A minibinder for a GntR family transcriptional regulator

The target was a GntR family transcriptional regulator from Pseudomonadota: MSVPTLPVAPRRRMRSLAQDVVDALSAQIQAGALRPGDKLPTETEVMVAQGVSRTVVREAISRMQASGLVETRHGIGSFVLDRVHSSVGIDPATITTIRDVLAILEVRISLESECASLAAQRATAEDLVGLRRALDAIAVAAHAGVDTVAPDYQFHLQIARVTGNRYFVEIMSQLGATLIPRARVNSAGIAGDDLDRYMARLNHEHEDIYEAIARHDPEAARAAMRTHLTKSRERLRRANEEAEGAGQAG

The starting binder had the sequence: MRRRDREEIERIARMLFDILEEMLRELEEKEDMDEEERMIEDQIRILLLIIRRAMRKMERKELPPDKVMELLRRLERIVRQIEEEFERKERDRA

A model of the two together, with the target as the first chain:
């Protein structure tokens, strides 16, 4: 019989408990006890095993989803994703703060600018159809107000695939784990007309990248991607500062 | 929203989900996918994710059913394009 935690939930205490759960589940994945495709223990099983509340377990799973370690299938459970261990030594489970995401974006800026340039040089007609489809998926999600973090990431990953260099794809797969804080910030800090304007700006940035690649202009593609990611980094930084300021003012 | 409209949304979502899952299963059984097949697989996974999230948001009343229906209609066009490309790819190998 587990003893439920009834905390006055200080921000530091809840964060630490959720990280303990993340660490425990990640260790099972690293040890091979949970393999790609395996289902995670249920929320109840994790609650009992770790001695924590359901809220703490949900936060931990949310962190693991956002870091790309697991995916949740509605009504079925959460499943371990392939590529838990990075060939480049980056452990997605350790990327948990907005500071980490901003640092990873610095790497992304350099890497993806070159991916876009190479994609512009190497794209086939079939590649361009696939990239167009990836953009359409972003637009569909955005139009319906569904979170666009995952389809946005897939557009960037597809550009890496177009380079034909599997090491860009592998590195991008690991860096994709940086998507969680942007999704949370966007959900909490942007509403109404501001959200529409934000999504329109993102769409324009994505279209600029696509068009440069489609016309086979490596320097334009490099510049468009750098501009996009630099703006994304700044938007995330500003949104985070506003969220912290709103909490302090309260 | 009428109950009939909700049932129609759920029916369309299930149809699209089933089509995508079948293609995904066939792709996952391959040992040597080329880059076009890998791109298709990735796109199928994203579309499945979008459908799941939209339906969950509708269940939680966080997304209006008319927005969900519009999303499904647009997804249907994308799924049809993928299905045609997938079938063409399979015929070319036969």
């Amino acid at each position: 019989m587990s003893v439920p935690t009834l905390p006055v939930a200080p921000r530091r205490r809840m964060r630490s408990l959720a990280q303990d759960v993340v660490d425990a589940l990640s260790a099972q994945i690293q040890a091979g006890a949970l393999r790609p495709g395996d289902k995670l223990p249920t929320e109840t099983e994790v609650m009992v095993a770790q001695g924590v509340s359901r809220t703490v377990v949900r936060e931990a799973i949310s962190r693991m989803q956002a870091s790309g370690l697991v995916e949740t299938r509605h009504g079925i459970g959460s499943f371990v994703l392939d590529r838990v261990h990075s060939s480049v030594g980056i452990d997605p489970a350790t990327i948990t703060t907005i500071r980490d995401v901003l640092a990873i974006l610095e790497v992304r800026i350099s890497l993806e600018s070159e991916c876009a340039s190479l994609a512009a040089q190497r794209a086939t007609a079939e590649d361009l159809v696939g990239l167009r489809r990836a953009l359409d998926a972003i637009a569909v999600a955005a139009h319906a107000g569904v979170d666009t973090v995952a389809p946005d990431y897939q557009f960037h990953l597809q550009i890496a695939r177009v380079t034909g260099n599997r090491y860009f794809v592998e590195i991008m797969s690991q860096l994709g784990a940086t998507l969680i804080p942007r999704a949370r910030v966007n959900s909490a800090g942007i509403a109404g007309d501001d959200l529409d304007r934000y999504m329109a700006r993102l769409n324009h940035e994505h279209e600029d990248i696509y068009e440069a690649i489609a016309r086979h202009d490596p320097e334009a593609a490099r510049a468009a991607m750098r501009t996009h990611l630099t703006k994304s980094r700044e938007r995330l930084r500003r949104a985070n500062e506003e969220a912290e300021g709103a909490g302090q003012a309260g | 929203m009428r109950r009939r409209d909700r049932e129609e949304i759920e029916r369309i979502a299930r149809m699209l989900f089933d089509i995508l899952e079948e293609m995904l299963r066939e792709l996952e059984e391959k040992e040597d996918m080329d880059e076009e097949e890998r791109m298709i697989e990735d796109q199928i996974r994203i579309l499945l994710l979008i459908i799941r999230r939209a339906m969950r948001k509708m269940e939680r009343k966080e997304l209006p059913p008319d927005k969900v229906m519009e999303l499904l209609r647009r997804l249907e066009r994308i799924v049809r394009q993928i299905e045609e490309e997938f079938e063409r790819k399979e015929r070319d190998r036969a």

All structures and verdicts on binding were computed predictions, untested by experiment.

The binder with M39N was predicted to bind less avidly than the starting design, which remained the parent. Binder Met39, in helix 2, had rested against target Gly130 and Gln158. Asparagine kept the Gln158 contact and hydrogen-bonded to target Arg161, but the binder shifted and its Gln43 lost a hydrogen bond to the Gly130 backbone. The new polar contact apparently could not replace a long nonpolar side chain.

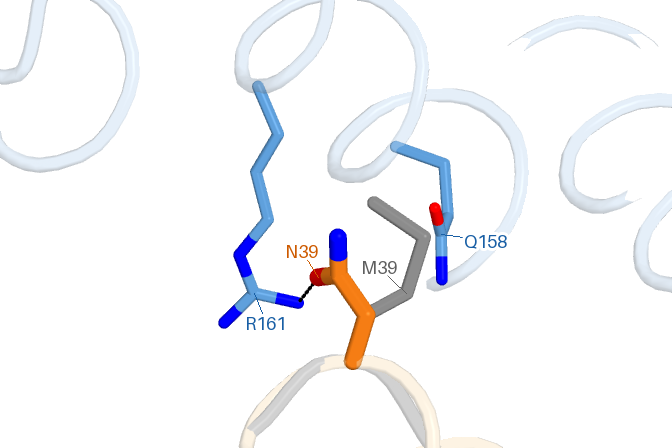
M39N with target Gln158 and Arg161, showing the old side chain in gray, the new in orange and target residues in blue. Each close-up shows one of several predicted models, with close polar atoms joined by dashes; some don't hold up in repeat predictions, and the text doesn't count them.

For R52H+E70A+Q81L, predicted binding deteriorated sharply, and no reliable complex emerged. Binder Arg52 had made no lasting contact, while in helix 3 Glu70 had hydrogen-bonded to target His143 and Gln81 had grazed target Arg133. Losing the His143 bond may have contributed, but the changes could not be separated.

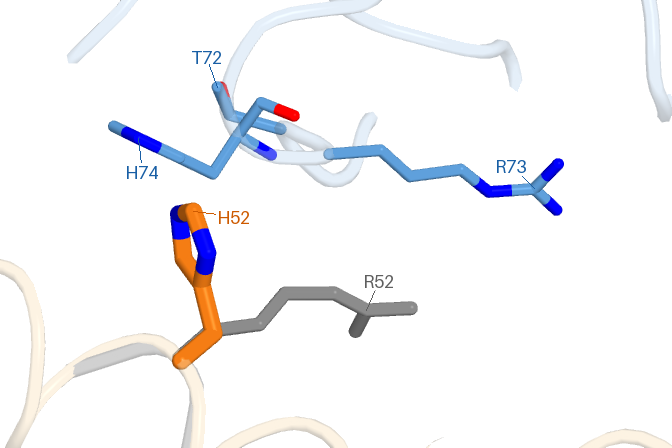
R52H, overlaid on the parent's pose, with target Thr72, Arg73 and His74.

L75Q made modelled binding much weaker than the parent's. Binder Leu75, in helix 3, had lain against target Val140, and the variant found no convincing placement. A polar amide was probably a poor partner for the valine's methyl groups.

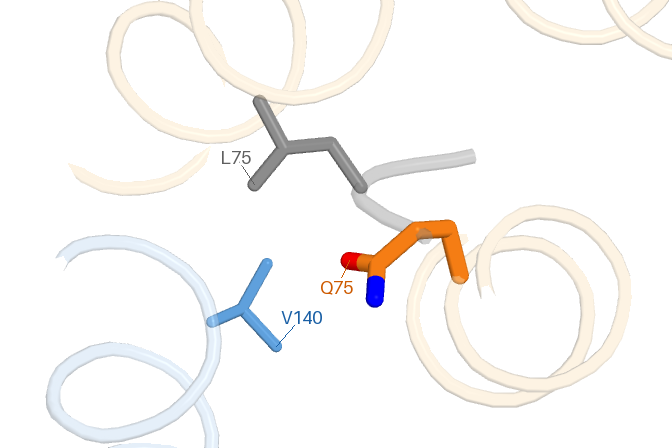
L75Q with target Val140.

Binding after Q81S was predicted to improve, and this variant became the parent. Where binder Gln81 had only brushed target Arg133, serine packed against it and formed hydrogen bonds through both side chain and backbone. The smaller residue plausibly let the arginine approach helix 3. Binder Met39 also gained contact with target Arg161, although binder Glu35 lost its salt bridge to that residue and binder Gln43 its bond to target Gly130.

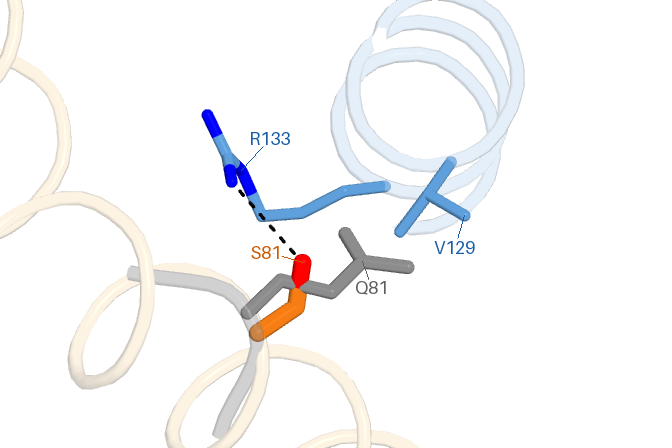
Q81S with target Val129 and Arg133.

The binder with E31P was expected to bind about as avidly as the parent, and the change was not kept. Neither glutamate nor proline at this binder loop position engaged the target consistently.

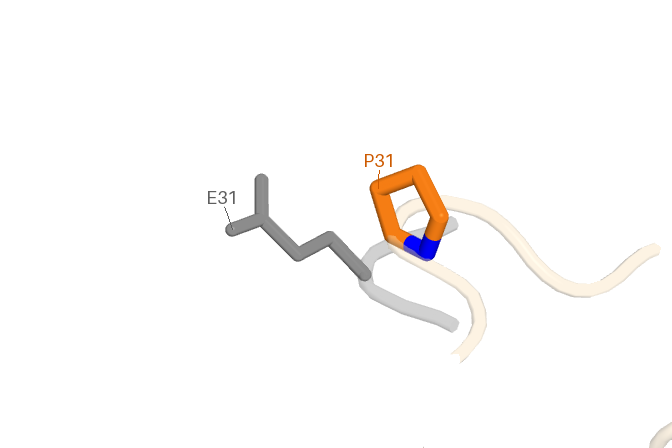
E31P, with no target residue near enough to draw.

For M39I+Q43Y+I46W, computed binding deteriorated greatly, leaving no dependable pose. All the changes lay on the contact face of helix 2, where Met39 had met target Leu157, Gln158 and Arg161, Gln43 had hydrogen-bonded to target Arg133, and Ile46 had covered target Ala150 and Pro151. The aromatic rings may have crowded this face, though no change could be blamed individually.

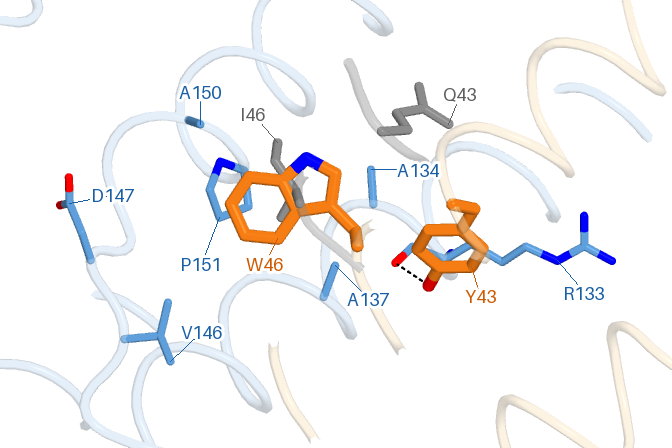
I46W and Q43Y with target Arg133, Ala134, Ala150, Pro151 and nearby residues.

E85K weakened predicted binding relative to the parent. Binder Glu85, in helix 3, had formed salt bridges with target Arg133 and Arg161. Lysine paired with target Glu126 instead, while binder Glu36 came near that same negative charge. Binder Glu35 and Gln43 recovered their earlier bonds, but an acid beside the target's arginines seemed to be worth more.

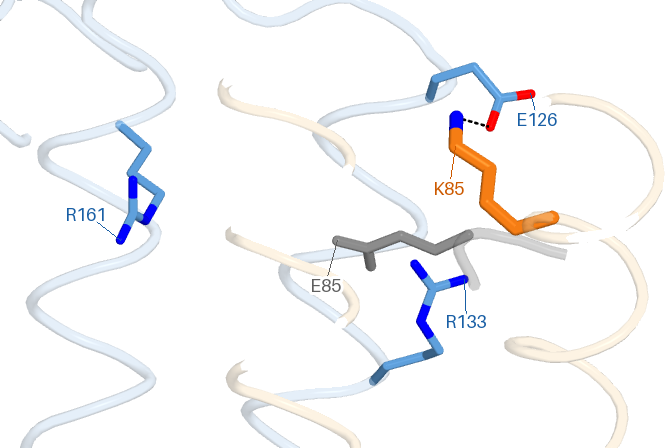
E85K with target Glu126, Arg133 and Arg161.

Binding after Q43Y+K57V+I82Y was predicted to be far weaker, with no credible docking arrangement. Binder Gln43 and Ile82 had both contacted target Arg133, and binder Lys57, in helix 2, had reached target Ala144. Tyrosine at position 43 again accompanied a severe loss, which suggested crowding without isolating it as the cause.

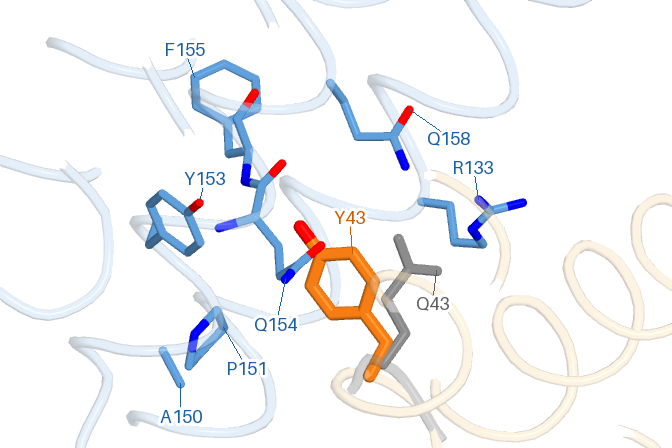
Q43Y, overlaid on the parent's pose, with target Arg133, Gln154, Gln158 and their neighbours.

The binder with Q43M was expected to bind far less avidly than the parent. Binder Gln43 had hydrogen-bonded to target Arg133 and leaned on target Gln154, whereas methionine touched only target Ala134. The binder moved, and its Ser81 stopped packing against Arg133. In this parent, the new nonpolar contact apparently did not repay those losses.

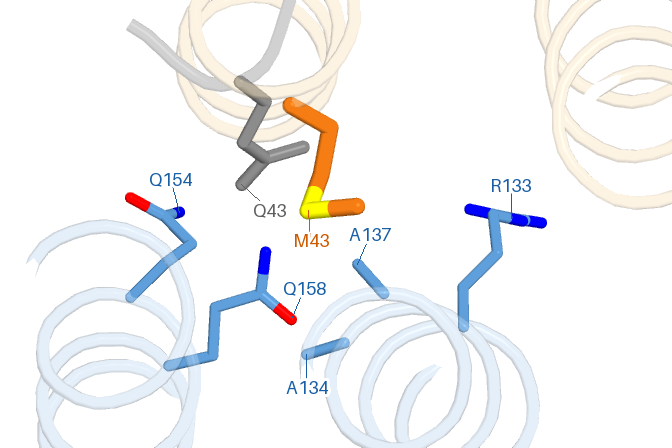
Q43M with target Arg133, Ala134, Ala137, Gln154 and Gln158.

For E35D, predicted binding persisted essentially unchanged, and the parent was retained. Binder Glu35, in helix 2, had lain against target Val169, while aspartate formed a salt bridge with target Arg161. Binder Lys57 gained contact with target Gly145, but binder Glu36 approached the like charge of target Glu126, so gains and costs may have cancelled.

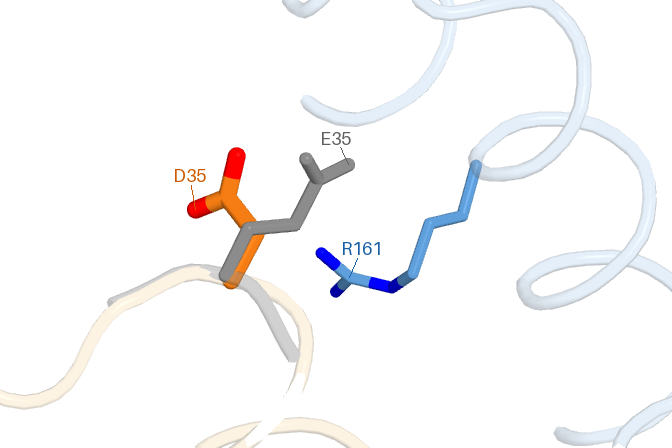
E35D with target Arg161.

Q43W+R74I+I82H left modelled binding far below the parent's. Binder Trp43 touched target Arg133 without glutamine's hydrogen bond, although binder His82 supplied one. Binder Ile74 scarcely reached target Val140, on which arginine had rested. As the complex rearranged, binder Ile78 lost contact with target Arg133 and Asp136, and binder Ser81 lost a hydrogen bond to Arg133. Together the changes seemed to unseat helix 3.

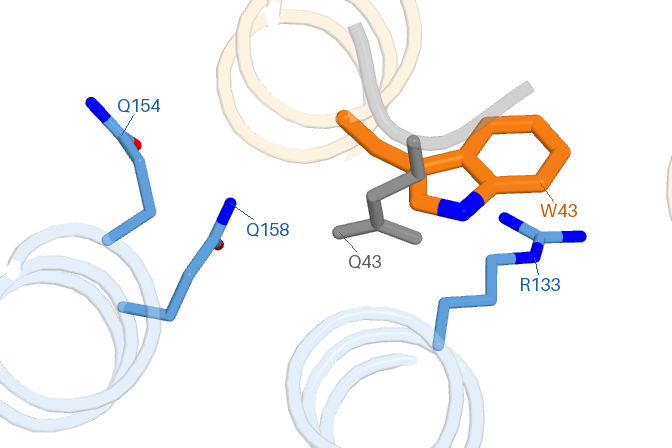
Q43W with target Arg133, Gln154 and Gln158.

Binding after Q43R was computed to be greatly reduced, and the binder could not be placed with confidence. A neutral hydrogen-bonding partner of target Arg133 had become a longer, positively charged residue, making repulsion and crowding plausible explanations.

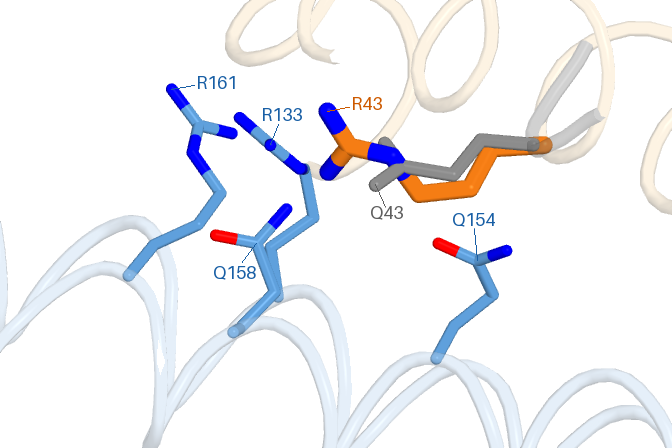
Q43R, overlaid on the parent's pose, with target Arg133, Gln154, Gln158 and Arg161.

The binder with R74L was predicted to bind less avidly than the parent. Both arginine and leucine at this helix 3 position packed against target Val140, so the contacts did not explain the difference.

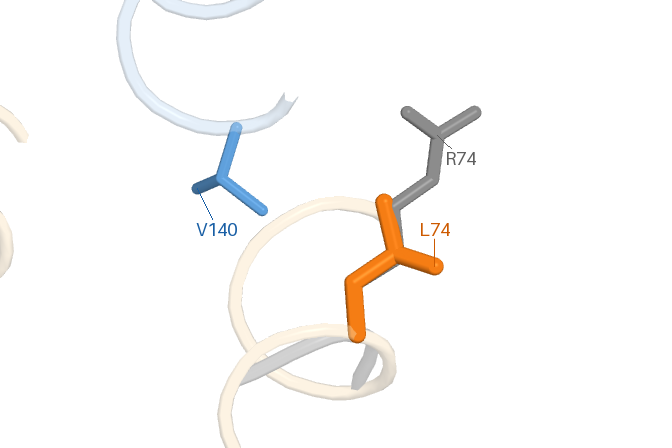
R74L with target Val140.

For E35V+I78D+R88H, binding was expected to deteriorate. Binder Val35 preserved the contact with target Val169. In helix 3, Ile78 had covered target Arg133, Asp136 and Ala137, whereas aspartate gave up Ala137 and set a negative charge beside Asp136. Binder His88 lacked the salt bridge that arginine had made with target Glu126. These costs probably outweighed new bonds from binder Arg74 to target Asp136 and from binder Lys57 to the backbone of target Ala144, though their individual shares were unknown.

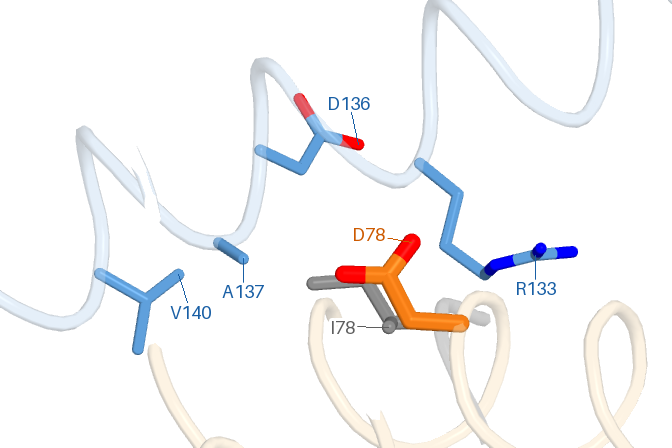
I78D with target Arg133, Asp136, Ala137 and Val140.

E31L+D42G+I46L lowered predicted binding relative to the parent. Binder Leu31, in the loop, made no persistent contact. In helix 2, Gly42 skimmed target Gln154 as aspartate had, and Leu46 added Gln154 to the existing contacts with target Ala150 and Pro151. The binder shifted and gained polar bonds to target Gly130, His143 and Asp147, but its Met39, Ile50 and Arg53 lost their packing against target Arg161, Ala141 and Val146, respectively. That exchange may have been unfavourable.

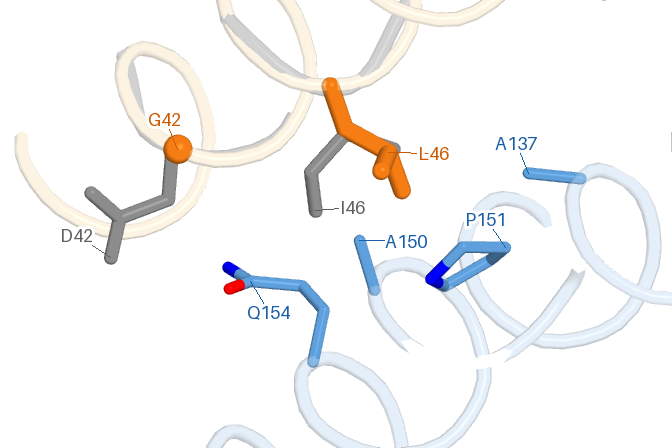
I46L and D42G with target Ala137, Ala150, Pro151 and Gln154.

Binding after D42G alone was predicted to improve, and this variant became the parent. Binder position 42 still only grazed target Gln154, so the benefit appeared indirect. With the side chain removed, the binder resettled, its Glu35 and Arg53 forming salt bridges with target Arg161 and Asp147, and its Gln43 bonding to the backbone of target Gly130. The preceding loss therefore pointed to E31L, I46L or their interplay with the glycine.

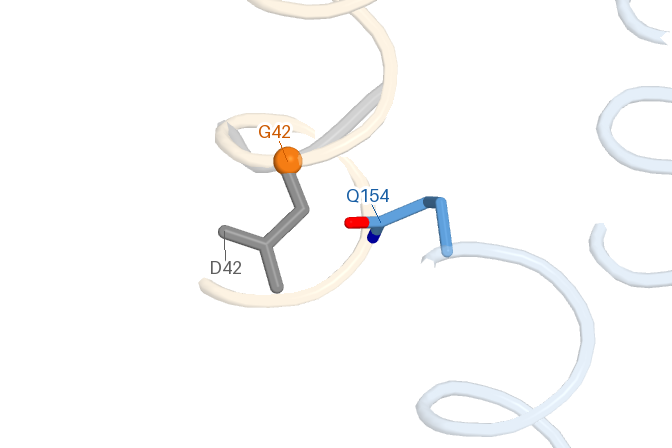
D42G with target Gln154.

The binder with Q43M+L71V+I82L was expected to bind more avidly than the parent, and the changes were kept. Binder Met43 exchanged hydrogen bonds to target Gly130, Arg133 and Gln158 for packing against Arg133, Ala134 and Gln154. In helix 3, Val71 kept target Ala144 but released Val140, and Leu82 preserved the contact with target Arg133. The binder moved again, losing the salt bridges from its Glu35 and Arg53. Its Met39 gained target Leu157 and switched a backbone hydrogen bond from Gln158 to Gln154, while its Lys57 reached target Gly145. Methionine thus packed more broadly than when introduced alone, perhaps because of Gly42, the accompanying changes or both.

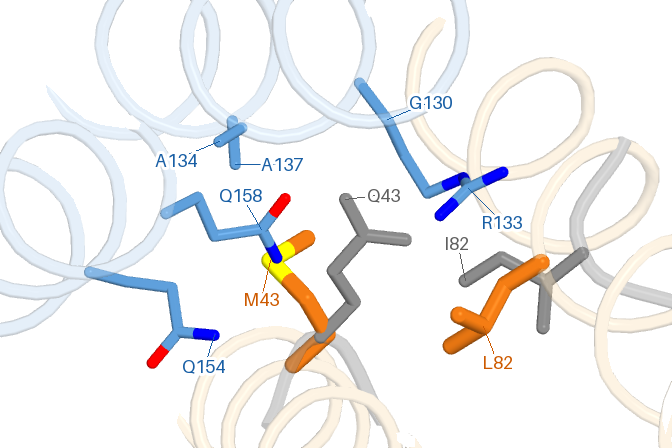
Q43M and I82L with target Gly130, Arg133, Ala134, Ala137, Gln154 and Gln158.

This variant, D42G+Q43M+L71V+Q81S+I82L, was the best overall, with a confidently modelled interface and predicted binding far better than at the start: MRRRDREEIERIARMLFDILEEMLRELEEKEDMDEEERMIEGMIRILLLIIRRAMRKMERKELPPDKVMEVLRRLERIVRSLEEEFERKERDRA

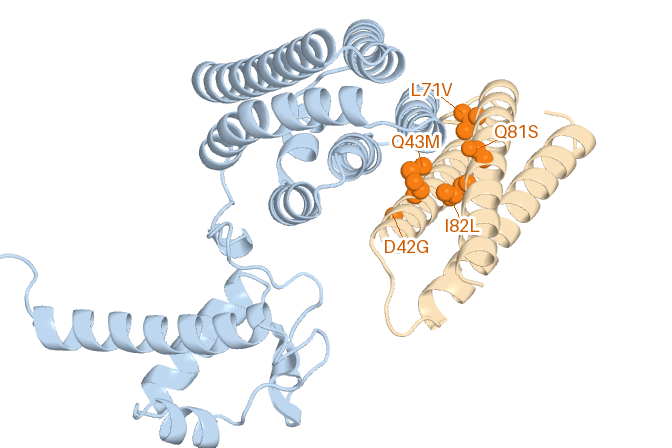
The final complex, with the target in pale blue, the binder in pale orange and side chains that differ from the start as orange spheres.

The predictions favoured a binder that surrounded target Arg133 from helices 2 and 3, with a small hydrogen-bonding serine at position 81, an acid at 85 and aliphatic side chains at 78 and 82. Nonpolar packing carried much of the remainder: binder Met39 on target Leu157 and Arg161, Ile46 on target Ala150 and Pro151, Ile50 on target Ala141, Val71 on target Ala144, and Leu75 on target Val140. Glycine was preferred to aspartate at binder position 42, and arginine to leucine at 74. Position 43 depended on its surroundings, with methionine favoured only in the company of Gly42, Val71 and Leu82.

The predictions disfavoured polar amides at binder positions 39 and 75 and positive charge at 43 and 85. On the weaker evidence of combined changes, they also argued against aromatic bulk at 43 and an acid at 78, beside target Asp136.